# Fitting a nanobody to a bacterial YCII-related domain

Let's begin with a glutamate. It sits on a helix of our target, a bacterial YCII-related domain-containing protein, where loops of the starting nanobody gather around it.

Here is the target: MPQYAVVAYDYTDAEALDRRLANREAHLAGVRALAQEGCFLSGGAILDDNGKMVGSSAHFQFADRQALEAWLEIEPYMTGRVWERVDIREVKLFDPST

And here is the starting binder: QVQLVESGGGSVQPGESLRLSCQASGRISNLYSMAWYRQAPGKQRELVARITINGAQIYGDSAWGRFTISRDNTRNTVYLQMTSLNVEDTAVYYCNGRSSPGIWSGEEDDYWGRGTQVTVSS

Predicted starting complex, target first:
């Protein structure tokens, strides 16, 4: 299955963190569902120097690019105006357990 | 129904910039998202960038760090600003619009322009 790096950056307005916190439970539920299907591999929040969440960095695998794109269109951080910019790159992840 | 017309393509040298425009005729307010795709000879069509109705931007491999998608709702137009162009960016660039999220859409929910040629050569 193709693997993808997804790096997302939050909006920078004064209310951006509030929107992230408000959407966090729905976002995590979706990520857990992907993990159960084997589509979410790793990830977490990008932090600034003060420990504030300002983005996300994650690794996924999907059947193809279109499957990832379709999921992003309904992702709670996309629909909830948390992520302003999302960069996708196909990757080949190293598994250190092998 | 929505018709999409691309413009701004042309021939440029490596390292130069180009801005593509896509004007929608019809009600763009019915579109869930708009995007730029490209297809080089002998290659599959690939997503370059997408902008959703909420203004969020998604960039594929080819655009990462170099291209910017934007939308002007008053002009009913979507732009692709391309910088640091190289020969590998030579392709036909297509404007795409979707009336619903991709997970819910079929082919009839997609609208495509005819494409505009971008050629990067030294």
């Amino acid at each position: 299955m193709p693997q993808y790096a997804v790096v997302a950056y939050d909006y920078t307005d004064a209310e951006a963190l509030d929107r992230r916190l408000a959407n966090r439970e729905a976002h995590l539920a979706g990520v857990r569902a992907l993990a159960q299907e084997g589509c979410f591999l790793s990830g977490g929040a990008i932090l600034d120097d003060n420990g504030k969440m300002v983005g996300s960095s994650a690794h996924f695998q999907f059947a193809d690019r279109q499957a990832l794109e379709a999921w992003l269109e309904i992702e709670p951080y996309m629909t909830g105006r948390v992520w302003e910019r999302v960069d996708i790159r196909e990757v080949k992840l190293f598994d250190p357990s092998t | 129904q929505v018709q999409l017309v691309e413009s701004g393509g042309g021939s440029v040298q490596p390292g130069e910039s180009l801005r593509l425009s896509c004007q929608a005729s019809g009600r763009i307010s019915n579109l869930y998202s708009m995007a730029w795709y490209r297809q080089a000879p002998g290659k599959q069509r690939e997503l370059v960038a997408r902008i959703t109705i909420n203004g969020a931007q998604i960039y594929g491999d080819s655009a990462w760090g170099r291209f910017t998608i934007s939308r002007d709702n008053t002009r009913n137009t979507v732009y692709l600003q391309m910088t640091s162009l190289n020969v590998e960016d030579t392709a036909v660039y297509y404007c795409n619009g979707r009336s619903s999220p991709g997970i819910w859409s079929g082919e009839e929910d997609d609208y495509w322009g005819r494409g505009t040629q971008v050629t990067v050569s030294s």

Every structure and binding outcome we discuss is computed rather than measured. Numbering is sequential along each chain, with no antibody scheme.

That glutamate is the target's E73, and it forms salt bridges with the binder's R50 and R98. Nearby, the target offers greasy side chains at I74 and M78. Along its strand from E84 to I88, it pairs backbone to backbone with the binder's Q57, Y59 and D61. Each trial alters the best design so far, which we call the baseline.

## 1. S100Y

We start in CDR3, where S100 only grazes the target's E73. If the binder takes on S100Y, its engagement with the target will likely be severely impaired. No reliable pose emerges, so the contacts cannot tell us why. We keep serine.

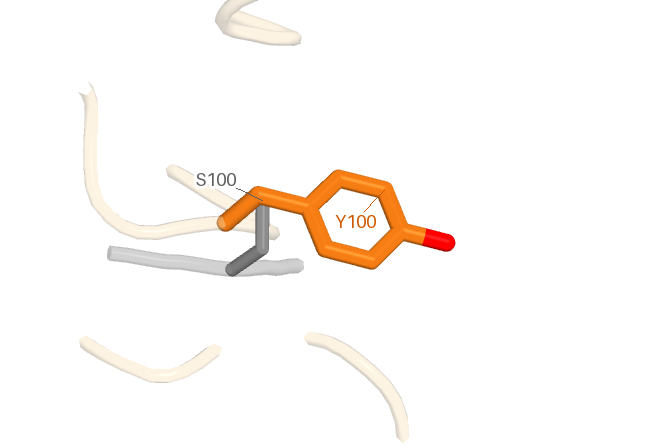
S100Y, with no target residue near enough to draw; in the close-ups, old side chains are gray, new ones orange and target residues blue. In every panel, a dashed line is a polar contact in that particular model; the text follows the consensus of the predictions, so the two can differ.

## 2. T52L

In CDR2, T52 just brushes the target's M78. Assuming the binder acquires T52L, the complex is predicted to be far more stable. Leucine rests against the target's E73 and M78, and the binder's R50 now packs on E73 too. The longer hydrophobic side chain probably fills space that threonine leaves open. L52 enters the baseline.

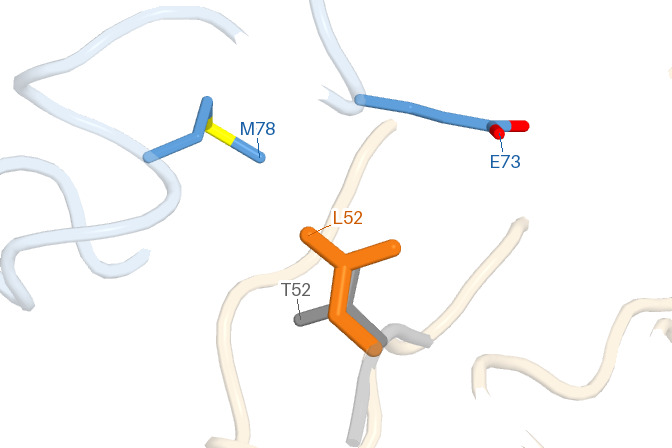
T52L beside the target's E73 and M78.

## 3. A56V and W104M

A56 in CDR2 lies against the target's M78, and W104 in CDR3 against its I74. On this prediction, A56V with W104M would make binding weaker. Valine adds contact with the target's R81 and W83, while methionine finds no lasting partner. The binder's R50, L52 and I58 all lose some packing, so the loop may be displaced. We cannot yet apportion blame, and we keep neither substitution.

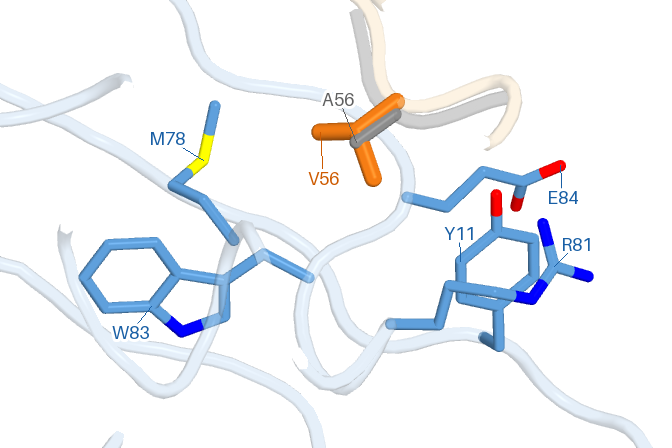
A56V among the target's Y11, M78, R81, W83 and E84.

## 4. R50Y

R50, in CDR2, both packs on the target's E73 and forms a salt bridge with it. The computed verdict on R50Y is a badly impaired binder. Tyrosine still packs there and makes a hydrogen bond, but a neutral hydroxyl probably cannot replace a positive charge beside this acidic helix. The binder's P101 also loses the target's I74. Arginine stays.

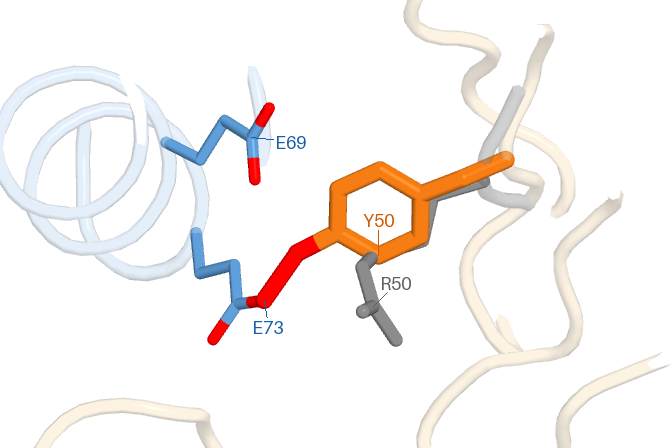
R50Y with the target's E69 and E73.

## 5. A56P and I103P

Back to A56, on the target's M78, this time together with CDR3's I103, on its I74. Against the baseline, A56P with I103P raises predicted affinity. Both prolines hold those contacts, with P56 adding the target's R81 and P103 its A70. Proline offers a compact nonpolar surface and stiffens a loop, and either property could help. Both carry forward, with the credit undivided.

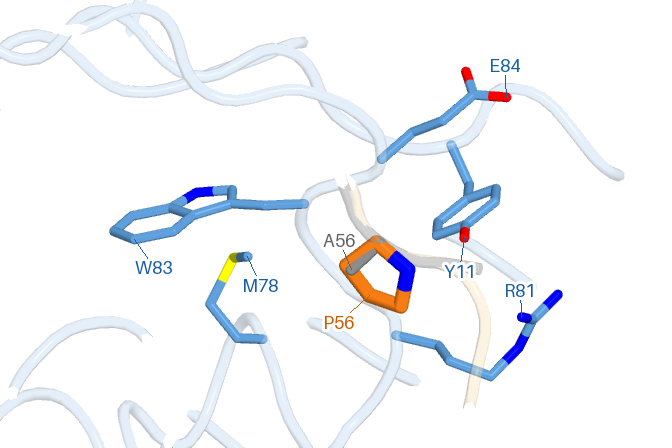
A56P among the target's Y11, M78, R81, W83 and E84.

## 6. L52I

The binder's L52 sits against the target's E73 and M78. L52I is a predicted loss for binding. Isoleucine touches the same residues, so the contacts leave this unexplained. Notice, though, that it branches right beside the backbone, as threonine does, and that shape may fit poorly here. We retain leucine.

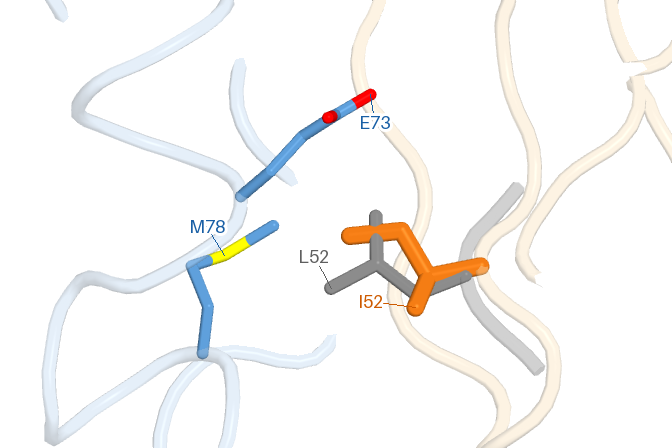
L52I beside the target's E73 and M78.

## 7. P56T

P56 leans on the target's M78 and R81. If the binder takes on P56T, its engagement will likely be impaired. Threonine still touches M78, and hydrogen-bonds to the target's Y11 and the backbone of M78 and W83. Why no benefit? Perhaps those bonds merely replace bonds to water, while proline's rigidity is lost. Proline remains.

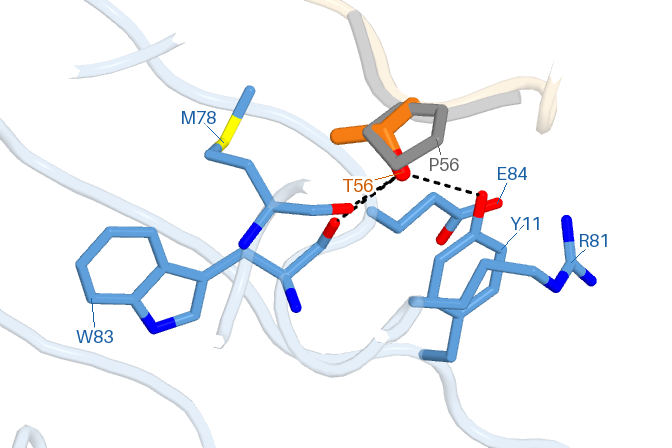
P56T with the target's Y11, M78, R81, W83 and E84.

## 8. N54G and S100F

N54 in CDR2 hydrogen-bonds to the backbone of the target's M78 and T79, and both packs on and bonds to R81. The binder's S100 skims the target's E73. With N54G and S100F, we expect a far less stable complex. Glycine keeps only its backbone bond to R81, and phenylalanine gains nothing. Losing asparagine's bonds could explain it, but so could another aromatic at position 100. Both are dropped.

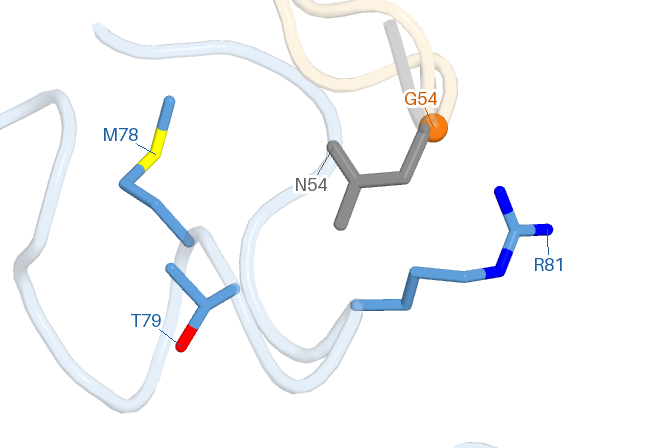
N54G near the target's M78, T79 and R81.

## 9. L52G, P56F, I58T and S100T

The binder's L52, P56 and I58 all meet the target's M78, with I58 also reaching L72 and I88. Its S100 is marginal to the interface. On this prediction, the four substitutions would make binding much weaker. There is no trustworthy pose. Disrupting the hydrophobic cluster around M78 is a plausible cause, though no single change is isolated. The baseline stands.

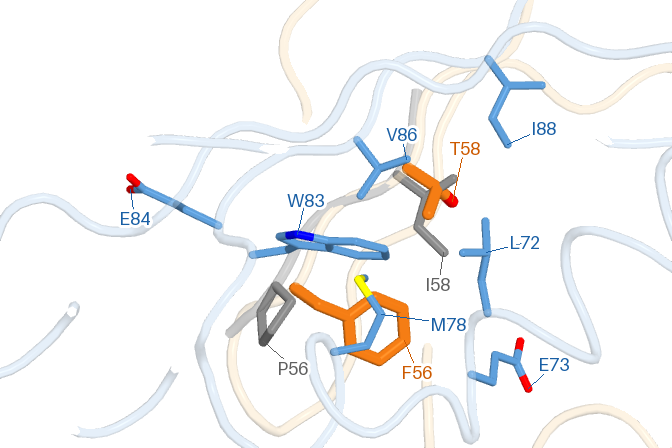
P56F and I58T with the target's L72, E73, M78, W83, V86 and I88.

## 10. G102A

G102 in CDR3 hydrogen-bonds through its backbone to the target's E73. For G102A, the modelled verdict is a roughly equivalent binder. Alanine keeps that bond and touches the target's A70, while the binder's Y32 and L52 lose their packing on E73. Gain and loss may cancel. Glycine stays.

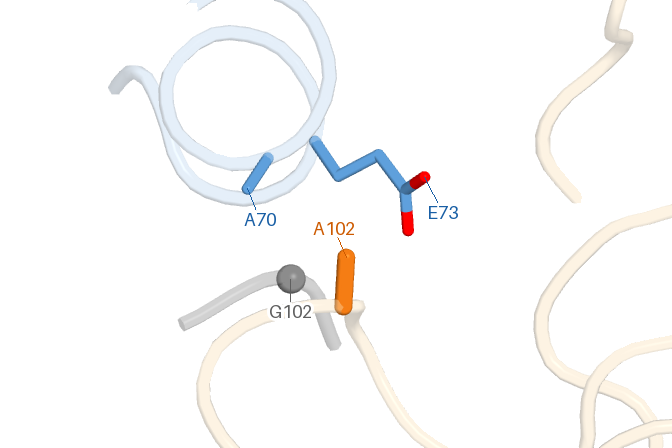
G102A beside the target's A70 and E73.

## 11. P103Y

The binder's P103 rests on the target's A70 and I74. P103Y keeps predicted affinity at about baseline. Tyrosine makes only glancing contact with A70, which suggests that proline's packing here contributes little. We leave P103 in place.

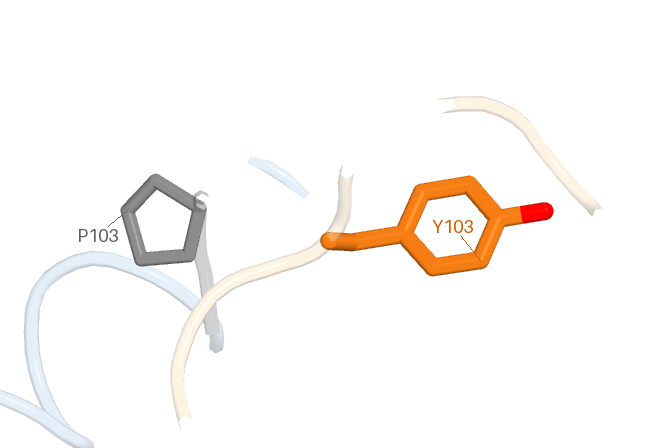
P103Y, with the old binder laid onto the new pose and no target residue near enough to draw.

## 12. P56F

Now P56, which contacts the target's M78 and R81, changes to phenylalanine alone. P56F is a large predicted loss for binding. The ring reaches the target's M78, W83, E84 and V86. Elsewhere, the binder's R50 and W64 gain contacts, while its Y32 and L47 lose their hold on the helix. The bulky ring probably shifts the whole binder, so we keep proline.

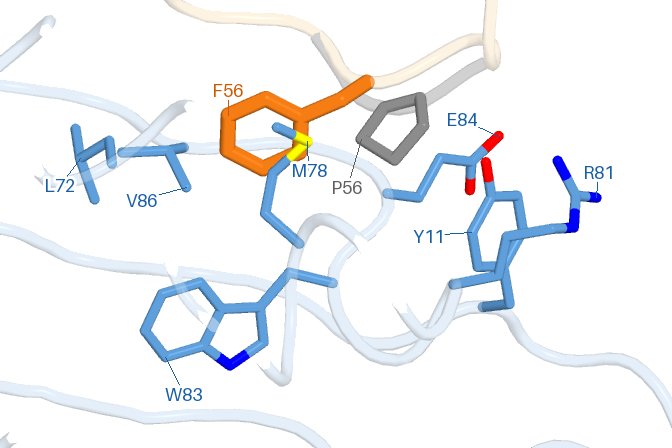
P56F among the target's Y11, L72, M78, R81, W83, E84 and V86.

## 13. W104M

The binder's W104 lies on the target's I74. If the binder takes on W104M alone, its engagement will likely be preserved. Methionine makes no persistent contact, so tryptophan's packing seems dispensable. That points toward A56V as the trouble in trial 3, although the baseline has since changed. W104 remains.

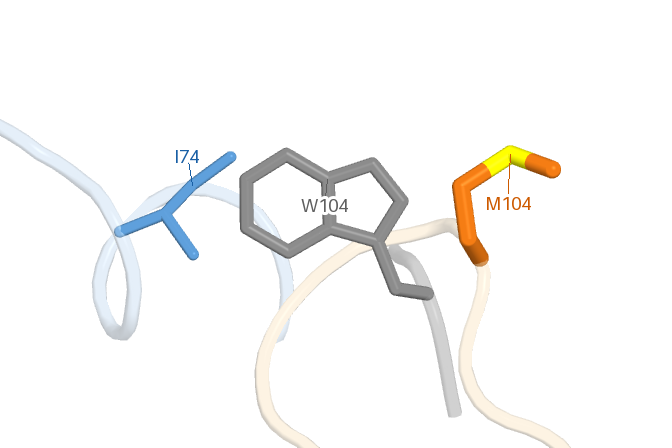
W104M near the target's I74.

## 14. S100R, G102L, S105A and D110N

These all fall in CDR3. S100 grazes the target's E73, G102 bonds to it through the backbone, and S105 and D110 have no regular partners. Assuming the binder acquires all four, the modelled complex is more stable.

Leucine keeps the backbone bond and spreads across the target's Q66, E69, A70 and E73. The other new residues make no lasting contact. The binder's R50 gains a salt bridge with the target's E69 and its W64 reaches V7, while Y32, L47 and R50 lose some packing. Leucine is the tempting explanation, but a more positive loop could also suit this acidic helix. All four join the baseline.

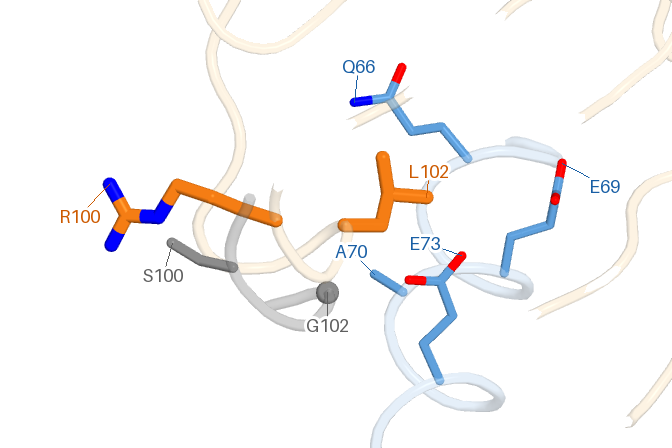
G102L and S100R with the target's Q66, E69, A70 and E73.

## 15. Y32H, N54I, G55A and Y59F

Y32 in CDR1 brushes the target's E73. In CDR2, N54 bonds to the target's M78 and R81, G55 skirts its Y11, R81 and E84, and Y59 pairs with its strand. On this prediction, the substitutions would make binding far weaker. No dependable pose results. Isoleucine cannot make asparagine's side-chain hydrogen bonds, but that is only one possible cause. We keep none.

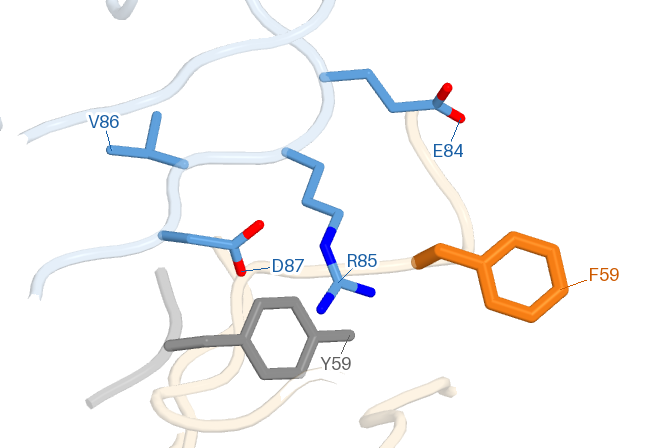
Y59F by the target's E84, R85, V86 and D87, with the variant laid onto the earlier design's pose.

## 16. G55F, P56I, Q57D and L102Q

The binder's G55 skirts the target's loops, P56 touches its M78, Q57 pairs with its E84 and V86, and L102 covers its helix. The computed verdict on this variant is a severely impaired binder. Without a credible pose, we can only suspect crowding in CDR2 or lost hydrophobic contact in CDR3. The baseline is unchanged.

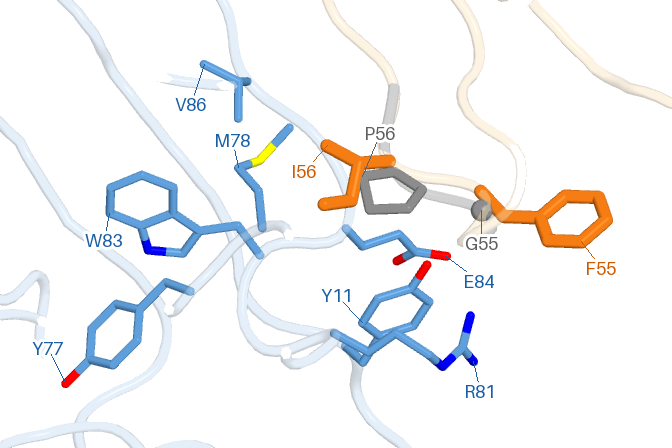
P56I and G55F by the target's Y11, Y77, M78, R81 and W83, with the variant laid onto the earlier design's pose.

## 17. Y32E, G55R, L102V and P103S

The binder's Y32 and G55 make light contact, while L102 and P103 lie along the target's helix from Q66 to I74. Against the baseline, these substitutions sharply lower predicted affinity. The pose is too uncertain to read. A new glutamate near the target's E73, or an arginine near its R81, might be repelled. None is kept.

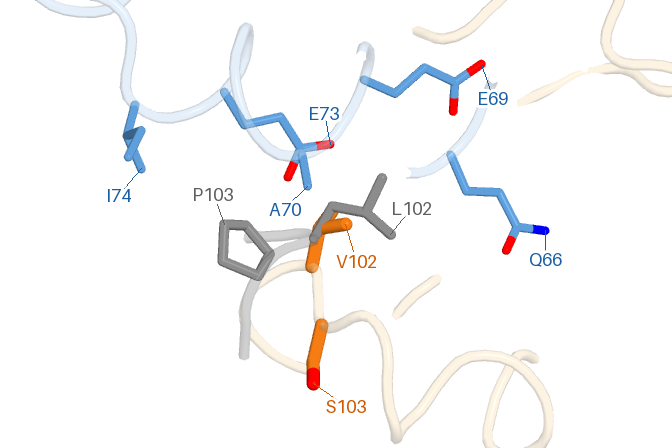
L102V and P103S with the target's Q66, E69, A70, E73 and I74.

## What this target wants

The best design comes from trial 14 and carries T52L, A56P, S100R, G102L, I103P, S105A and D110N. It is predicted to bind far better than the start, with a confidently modelled interface.

Here is its sequence: QVQLVESGGGSVQPGESLRLSCQASGRISNLYSMAWYRQAPGKQRELVARILINGPQIYGDSAWGRFTISRDNTRNTVYLQMTSLNVEDTAVYYCNGRSRPLPWAGEEDNYWGRGTQVTVSS

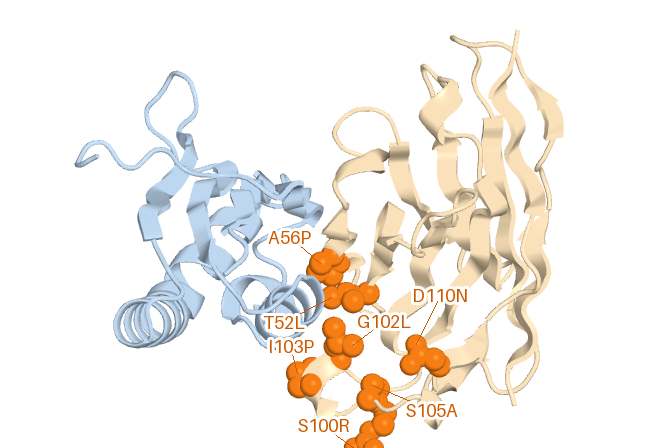
The final complex, with the target pale blue, the binder pale orange and side chains that differ from the start as orange spheres.

At the acidic helix, the predictions favor positive charge, with the binder's R50 meeting the target's E69 and its R98 meeting E73. Leucine at binder position 102 covers that helix too, though its benefit is never isolated. Positions 103 and 104 appear more forgiving.

Around the target's E73 and M78, they favor closely fitted nonpolar side chains: leucine at binder position 52 and compact proline at 56, alongside the original I58 and the hydrogen-bonding N54. The best design also retains the strand pairing through its Q57, Y59 and D61, the salt bridge from D61 to the target's R65, and W64's packing on the target's V7, D87 and R89. None of those is tested alone.

The predictions discourage replacing R50 with tyrosine, branching next to the backbone at 52 or 56, and aromatic rings at 56 or 100. Above all, they favor fit over extra contacts: threonine and phenylalanine at 56 both touch more of the target, and both are predicted to bind less well.